Researcher: The target is phycocyanobilin lyase subunit beta: MTDRLSQLIQAVEEADSSKLLLEAVQNLAAARLEGAIPILIEALSYNNPGAAVASVDGLILLGSAAVPPLLELLDMHNYTARAWAIRALAGIGDPRGLVTLLGVATADFAMSVRRAAVKGLGTMKWHWFPDELREIAQEEALDALLFVAQQDEEWVVRYASVVGLQSLAIAIAEAHPTWLAEIQTQFNLMSCNDEVLAIRGRVCVAQQKLQQKIQQLKSDSFHKSIEIKETEEKKSPLTSNDWQDILNQLYEIKRQERINSGSEGDPRRFQQLAAAITETNN

The starting minibinder is: MSLDLDKFLRKAEDLIDDPDDEMREALRNVLSLLEAMADGDPDVSPDEVLEAVQEFADVAYENVTDTDEYEEGFELIDDFFDFIDINSNLR

Predicted complex (target, then binder):
């Protein structure tokens, strides 16, 4: 344990007021030390909203190292820390948080949590996903974002869904022109029909960003794009078990969609993906 | 919570040099409420901050006539929401 980490932890342990606790947690979070993760996770439960916010910031800065303990916290009955943990997972963008974000984006009672989830779905670290799993995950993110943009009664959540849809559209524009067209259709409807002028204005900005991306893709096709491909995924910290868990969770989502819509999914697609994930990560 | 509001003020100063008086006043109102919220002023509610942001967005939308100010205004609004999400407990 470094002297700096020990001093920062001691400041948290010795804090005897909410102001001193907030300052100590802010300093610990800003240090970007992975050894701080257990204390930052505990701070989500301190019943001190300022300290919880500082801890979320610190956990996001620490990135994927914070994800396993955040997921473990979600398996507990600690409702005070749950919302903060979801906001941290959304900000980190690690694929292990995907299914949590899909569920909360459309169903959480707290609009601040729904806002964080829809933005996190747009900026997920897609380049870490194996190719076939990435397509399934992006399709589910698209469906969730479109649902929120169409149905959420809170304009601040619909605003966040436009930000999320913009991010997703940029990520999928080259590989999935049909999905890009779905997003463009949604934006056209909102620019004409949303009752809130702020939504109409933000949609116009998103449309301009998409046009810039489309023009960039046309220019790149004239210059021959770089297609160096080492593996089906970029170097990620996720293990074969992590990808299997994500696949199983997505399969359950697709199974529920079959039941609700009455259509059959193809279980062979998931069986083929499970085999591919095992081979890639071995 | 003492995020550096100088970053927003510098962006706002660039827009203030060019925006009309109505847009400038709406922007000043947002910045004043964000500063008070960051300072922990008990008289500032999240609803007041959201109303001010909505008013600035409405003015920006209504005054956009083929200018880059439109995009800069909504980039500020995105930044305001990021700040609000960090510094408030929106329900």
């Amino acid at each position: 344990m470094t002297d700096r980490l020990s001093q920062l932890i001691q400041a948290v342990e010795e804090a005897d007021s909410s102001k001193l606790l907030l300052e100590a947690v802010q300093n610990l979070a800003a240090a970007r030390l992975e050894g701080a993760i257990p204390i930052l996770i505990e701070a989500l439960s301190y019943n001190n909203p300022g300290a919880a916010v500082a801890s979320v910031d610190g956990l996001i800065l620490l990135g994927s190292a914070a994800v396993p303990p955040l997921l473990e916290l979600l398996d507990m009955h600690n409702y005070t820390a749950r919302a903060w943990a979801i906001r941290a997972l959304a900000g980190i963008g690690d694929p292990r948080g995907l299914v949590t974000l899909l569920g909360v984006a459309t169903a959480d009672f707290a609009m601040s949590v729904r806002r964080a989830a829809v933005k996190g779905l747009g900026t997920m670290k897609w380049h870490w996903f194996p190719d076939e799993l990435r397509e399934i995950a992006q399709e589910e993110a698209l469906d969730a974002l479109l649902f929120v943009a169409q149905q959420d009664e809170e304009w601040v959540v619909r605003y966040a869904s436009v930000v999320g849809l913009q991010s997703l559209a940029i990520a999928i524009a080259e590989a999935h022109p049909t999905w890009l067209a779905e997003i463009q259709t949604q934006f056209n409807l909102m620019s004409c029909n949303d009752e809130v002028l702020a939504i109409r204005g933000r949609v116009c900005v998103a449309q301009q960003k998409l046009q810039q991306k489309i023009q960039q893709l046309k220019s790149d096709s004239f210059h021959k794009s770089i297609e160096i491909k080492e593996t089906e995924e970029k170097k990620s910290p996720l293990t074969s078990n992590d990808w299997q868990d994500i696949l199983n969770q997505l399969y359950e989502i697709k199974r529920q969609e079959r039941i609700n819509s009455g259509s059959e999914g193809d279980p062979r697609r998931f069986q083929q993906l499970a085999a591919a994930i095992t081979e890639t990560n071995n | 919570m003492s995020l550096d509001l100088d970053k927003f003020l510098r962006k706002a100063e660039d827009l203030i040099d060019d925006p009309d008086d109505e847009m400038r006043e709406a922007l000043r109102n947002v910045l004043s409420l964000l500063e008070a919220m960051a300072d922990g002023d008990p008289d500032v509610s999240p609803d007041e901050v959201l109303e001010a942001v909505q008013e600035f967005a409405d003015v920006a939308y209504e005054n956009v006539t083929d200018t880059d100010e439109y995009e800069e205004g909504f980039e500020l609004i995105d930044d305001f929401f990021d700040f609000i999400d960090i510094n408030s407990n929106l329900r």

Modeller: All structures and binding effects here are computed predictions, not measurements.

Researcher: Binder Y61 touches target L197, R200 and G201, and F74 touches Y159, A198, G201, R202 and V205. Binder E75 pairs with target K209, and D78 bonds to Y159 and R202. True or false: Y61→F + F74→M + E75→I + D78→N would outperform the start.

Modeller: False, predicted binding is far worse, with no reliable placement. Losing two salt bridges may contribute, but no substitution is isolated. The start remains the working design.

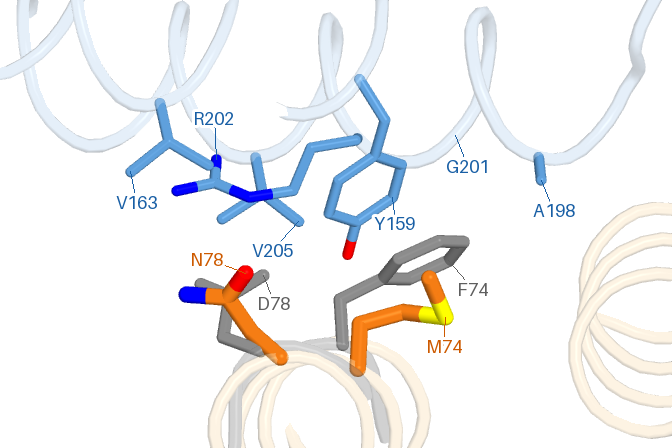
F74→M and D78→N overlaid on the earlier pose near target Y159 and R202, with old side chains gray, new ones orange and target residues blue. These views use one predicted model apiece and draw its polar contacts as dashes; the text counts only contacts that most of the models share.

Researcher: Binder loop residue S2 grazes target Q26. What is the expected effect of S2→W?

Modeller: It is expected to diminish binding. Tryptophan finds no lasting partner, and binder L90 and R91 lose target M111, a distant change the local contacts don't explain.

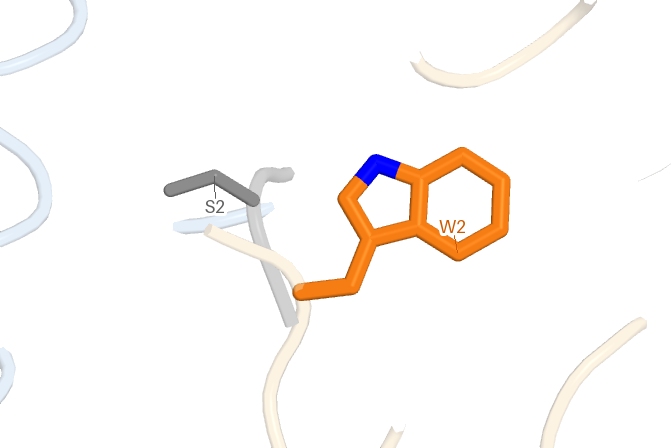
S2→W, with the old binder overlaid on the new pose and no target residue nearby.

Researcher: Binder L50 touches target V156, Y61 the L197 patch, and Y70 G201, C204 and V205; R91 bonds backbone to backbone with target M111. Does L50→G + Y61→W + Y70→D + R91→L enhance binding?

Modeller: No, predicted binding falls sharply, and the pose becomes uncertain. Glycine may destabilize helix 3, and aspartate probably suits the nonpolar patch poorly.

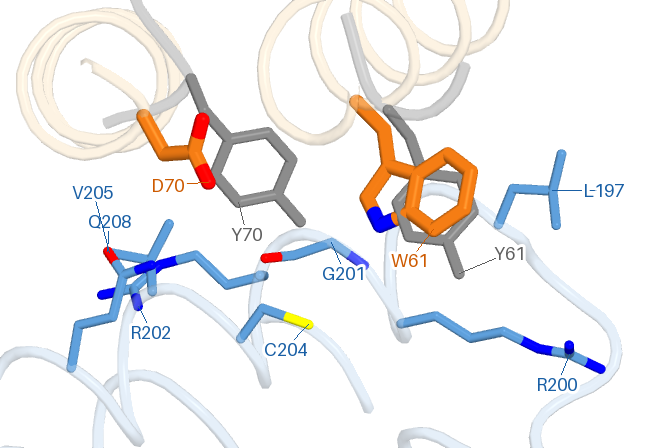
Y61→W and Y70→D overlaid on the earlier pose near target L197, G201 and V205.

Researcher: On binder helix 4, E71 touches target Q208, while E75, D78 and D85 pair with target K209, R202 and R115. What would you expect from E71→T + E75→Q + D78→F + D85→Q?

Modeller: Much weaker predicted binding, without a dependable pose. Removing four acids probably spoils the charge match with this basic surface.

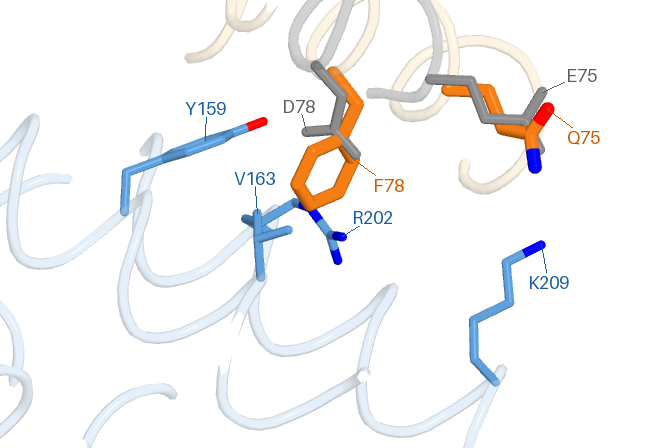
D78→F and E75→Q overlaid on the earlier pose near target Y159, R202 and K209.

Researcher: Binder M1 touches target L22 and G50, Q54 meets W155, Y61 covers the L197 patch, and D85 bonds to R87 and R115. Is M1→W + Q54→W + Y61→M + D85→W tolerated without losing affinity?

Modeller: No, predicted affinity drops steeply, and no convincing arrangement emerges. Three bulky tryptophans and a lost salt bridge could all contribute.

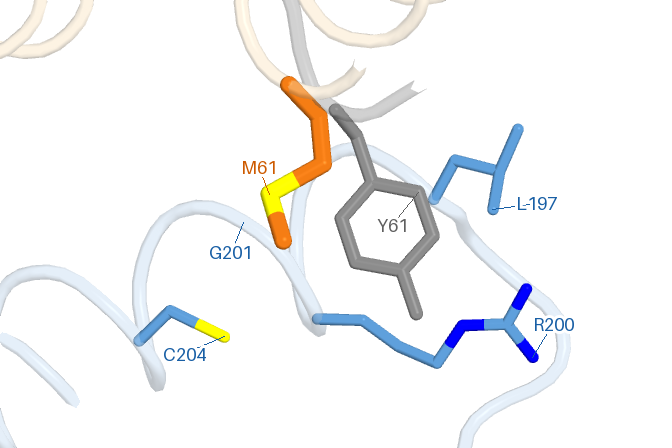
Y61→M beside target L197, R200, G201 and C204.

Researcher: True or false: M1→T alone, changing the binder's contact with target L22 and G50, would outperform the working design.

Modeller: False, it is predicted to underperform. Threonine holds no steady contact, perhaps lacking methionine's reach. Binder D78's salt bridge and the tail's contacts with target M111 also disappear.

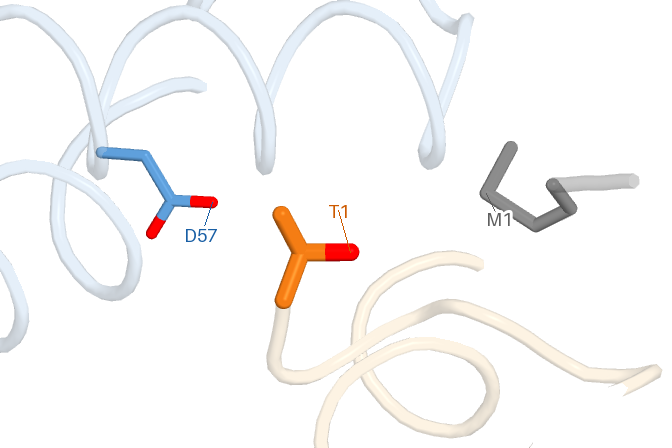
M1→T near target D57, with the old binder overlaid on the new pose.

Researcher: Binder Q54 touches target W155, Y70 hydrogen-bonds to G201, and the tail's L90 and R91 hold M111, with L90 also bonding to S112. What is the expected effect of Q54→L + Y70→F + L90→F + R91→I?

Modeller: Binding is expected to diminish. Binder L54 and F70 retain their packing and I91 meets target M111 and S112, but F90 disengages and L50 leaves target V156. The lost hydrogen bonds may matter.

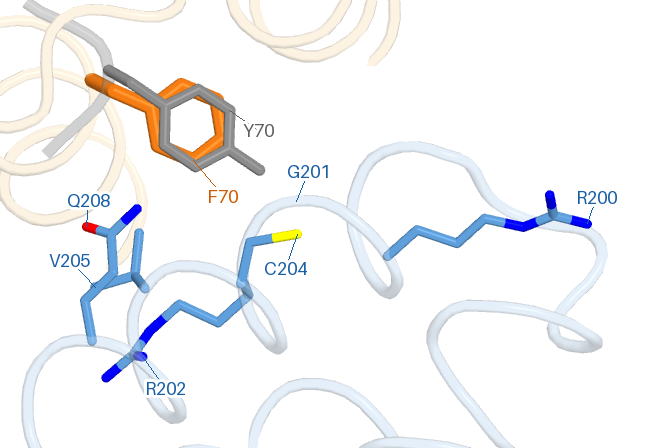
Y70→F beside target G201, C204 and V205.

Researcher: E62, on binder helix 3, rests against target L197. Does E62→F enhance binding?

Modeller: No, it reduces predicted binding. Phenylalanine still touches L197, but the pose shifts. Binder D82 gains a salt bridge to target R115, while Y70 loses target G201 and C204, suggesting the ring is accommodated at a cost elsewhere.

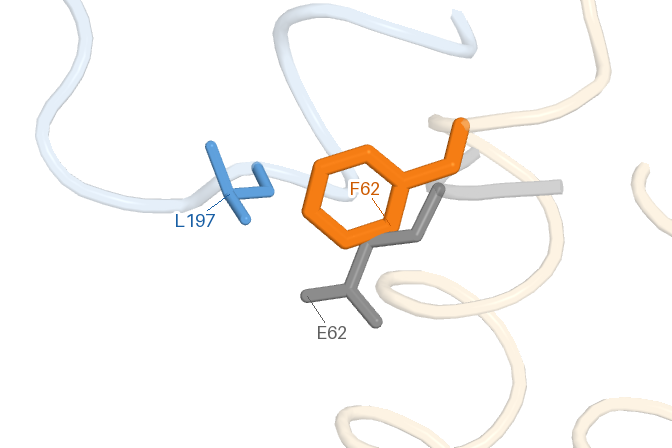
E62→F beside target L197.

Researcher: Binder L90 contacts target M111 and S112. What would you expect L90→M to do to binding?

Modeller: Probably weaken it, the prediction says. Methionine moves to target P49, and binder R91 loses its backbone bond. This rearrangement may outweigh new contacts from binder D82 and D85 to target R115 and S112.

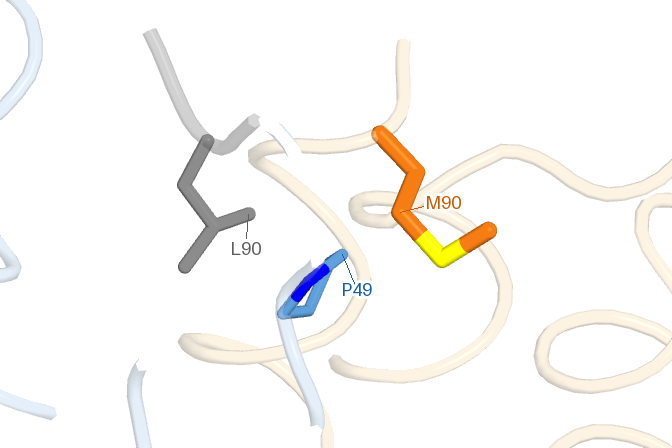
L90→M near target P49, with the old binder overlaid on the new pose.

Researcher: I86, on binder helix 4, lies against target V53. Is I86→N tolerated?

Modeller: Yes, and predicted affinity even improves. Asparagine keeps that contact and hydrogen-bonds to target R87, although binder L90 loses target M111. An amide seems to suit this partly polar site. This becomes the working design.

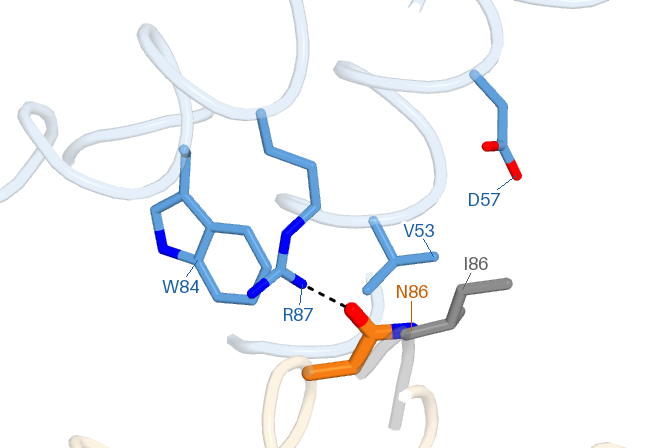
I86→N among target V53, D57, W84 and R87.

Researcher: Binder Q54, on helix 3, now touches target W155 and V196. True or false: Q54→R would outperform the working design.

Modeller: False, it is predicted to underperform. Arginine keeps both neighbours, and binder D82 and D85 gain contacts. However, binder Y70 loses packing and D78 loses its bond to target Y159, which may cost more.

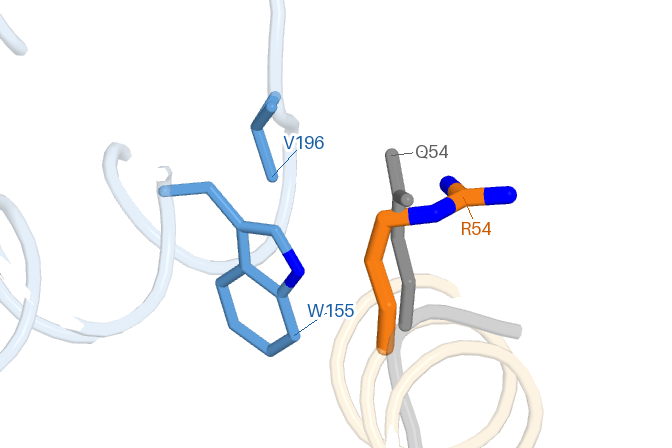
Q54→R beside target W155 and V196.

Researcher: Binder E71 now forms a salt bridge with target K209. What is the expected effect of E71→Q?

Modeller: It is expected to enhance binding, and it carries forward. Glutamine hydrogen-bonds to target Q208 instead. A neutral amide may be cheaper to withdraw from water than a carboxylate.

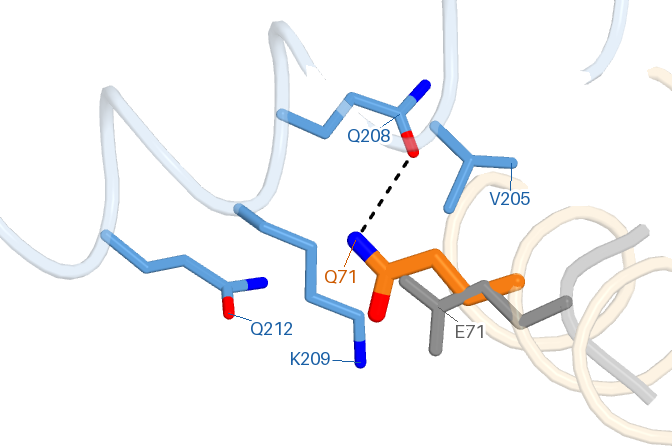
E71→Q near target Q208 and K209.

Researcher: Binder D78, midway along helix 4, bonds to target Y159 and R202. Does D78→L enhance binding?

Modeller: No, it greatly reduces predicted binding. The binder sits differently, with leucine against target R115. Leucine can make neither polar interaction, suggesting that aspartate sets the binder's position.

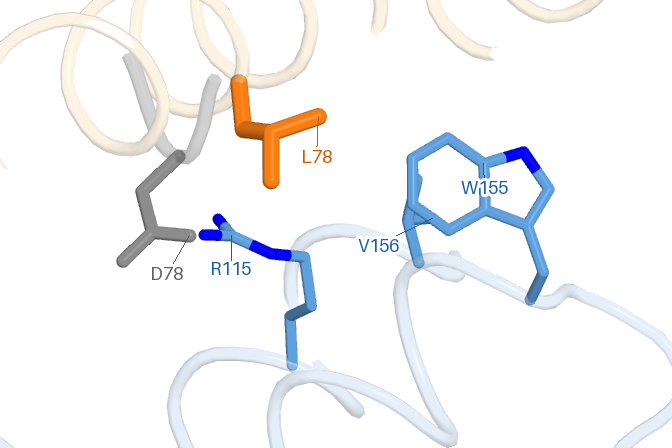
D78→L near target R115, W155 and V156, with the old binder overlaid on the new pose.

Researcher: Binder D58 contacts target L197 and A198; Y70 covers G201, C204 and V205, now without its hydrogen bond. Binder F81 touches target R115, W155, V156 and Y159, and R91 bonds to M111. What would you expect from D58→S + Y70→F + F81→L + R91→V?

Modeller: Stronger predicted binding, so all four join the working design. On the target, S58 keeps L197, F70 the same patch, and L81 W155 and Y159, while V91 only brushes T80. Binder Q71 gains target V205, and F74 gains A198 and a backbone bond to Y159. Smaller side chains may permit closer seating, but none earns individual credit.

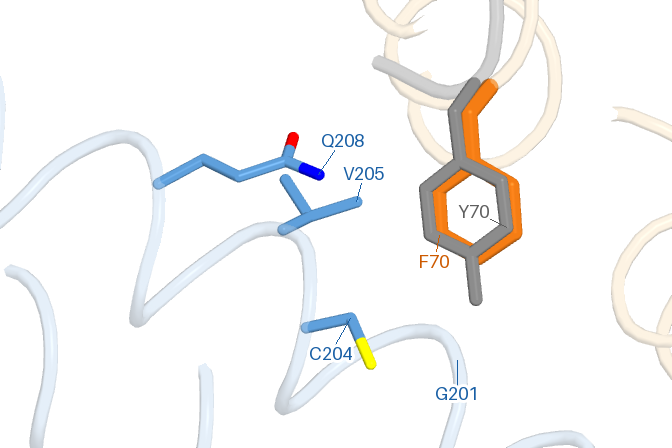
Y70→F against target G201, C204, V205 and Q208.

Researcher: F74, on binder helix 4, nestles among target Y159, A198, G201, R202 and V205. Is F74→L tolerated?

Modeller: No, predicted affinity falls. Leucine keeps the backbone bond but packs against only G201 and V205. Binder E75 and D78 gain contacts, while helix 3 loses some with target V196 and L197. The ring probably fills this hollow better.

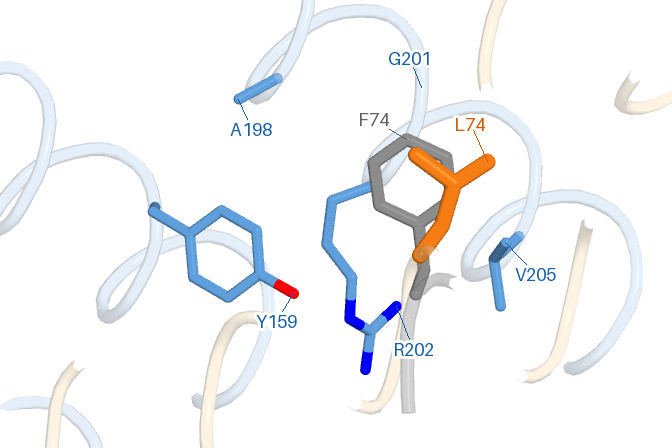
F74→L among target Y159, A198, G201, R202 and V205.

Researcher: Which design is best overall?

Modeller: The one carrying D58→S + Y70→F + E71→Q + F81→L + I86→N + R91→V, predicted to bind far better than the start: MSLDLDKFLRKAEDLIDDPDDEMREALRNVLSLLEAMADGDPDVSPDEVLEAVQEFASVAYENVTDTDEFQEGFELIDDFLDFIDNNSNLV

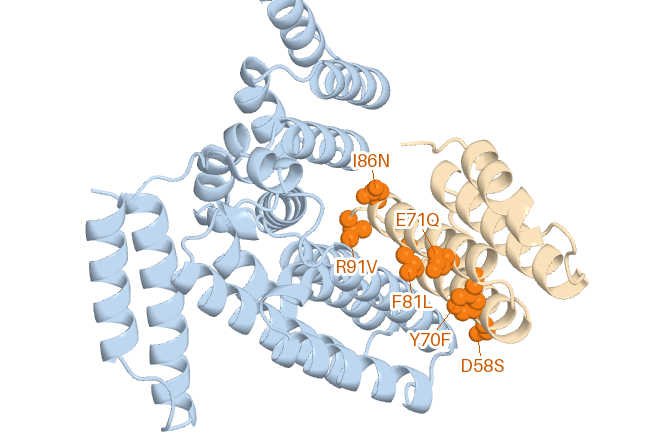
The final complex, with the target pale blue, the binder pale orange and changed side chains as orange spheres.

Researcher: What does this target want from a binder?

Modeller: The predictions favor two helices combining nonpolar packing with well-placed acids. Binder aromatics Y61, F70 and F74 cover the target helix from L197 to V205, though only F74's ring is tested alone. Nonpolar I77 and L81 meet target Y159, with L81 also against W155. Binder D78 bonds to target Y159 and R202, while D82 and D85 face the basic patch at R115 and K119. Amides are favored at binder 71 and 86, reaching target Q208 and R87.

The predictions argue against making binder position 78 hydrophobic, stripping several acids together, shrinking F74, or placing arginine at 54 or phenylalanine at 62. Even the terminal loops need care, since each single substitution there lowers predicted binding.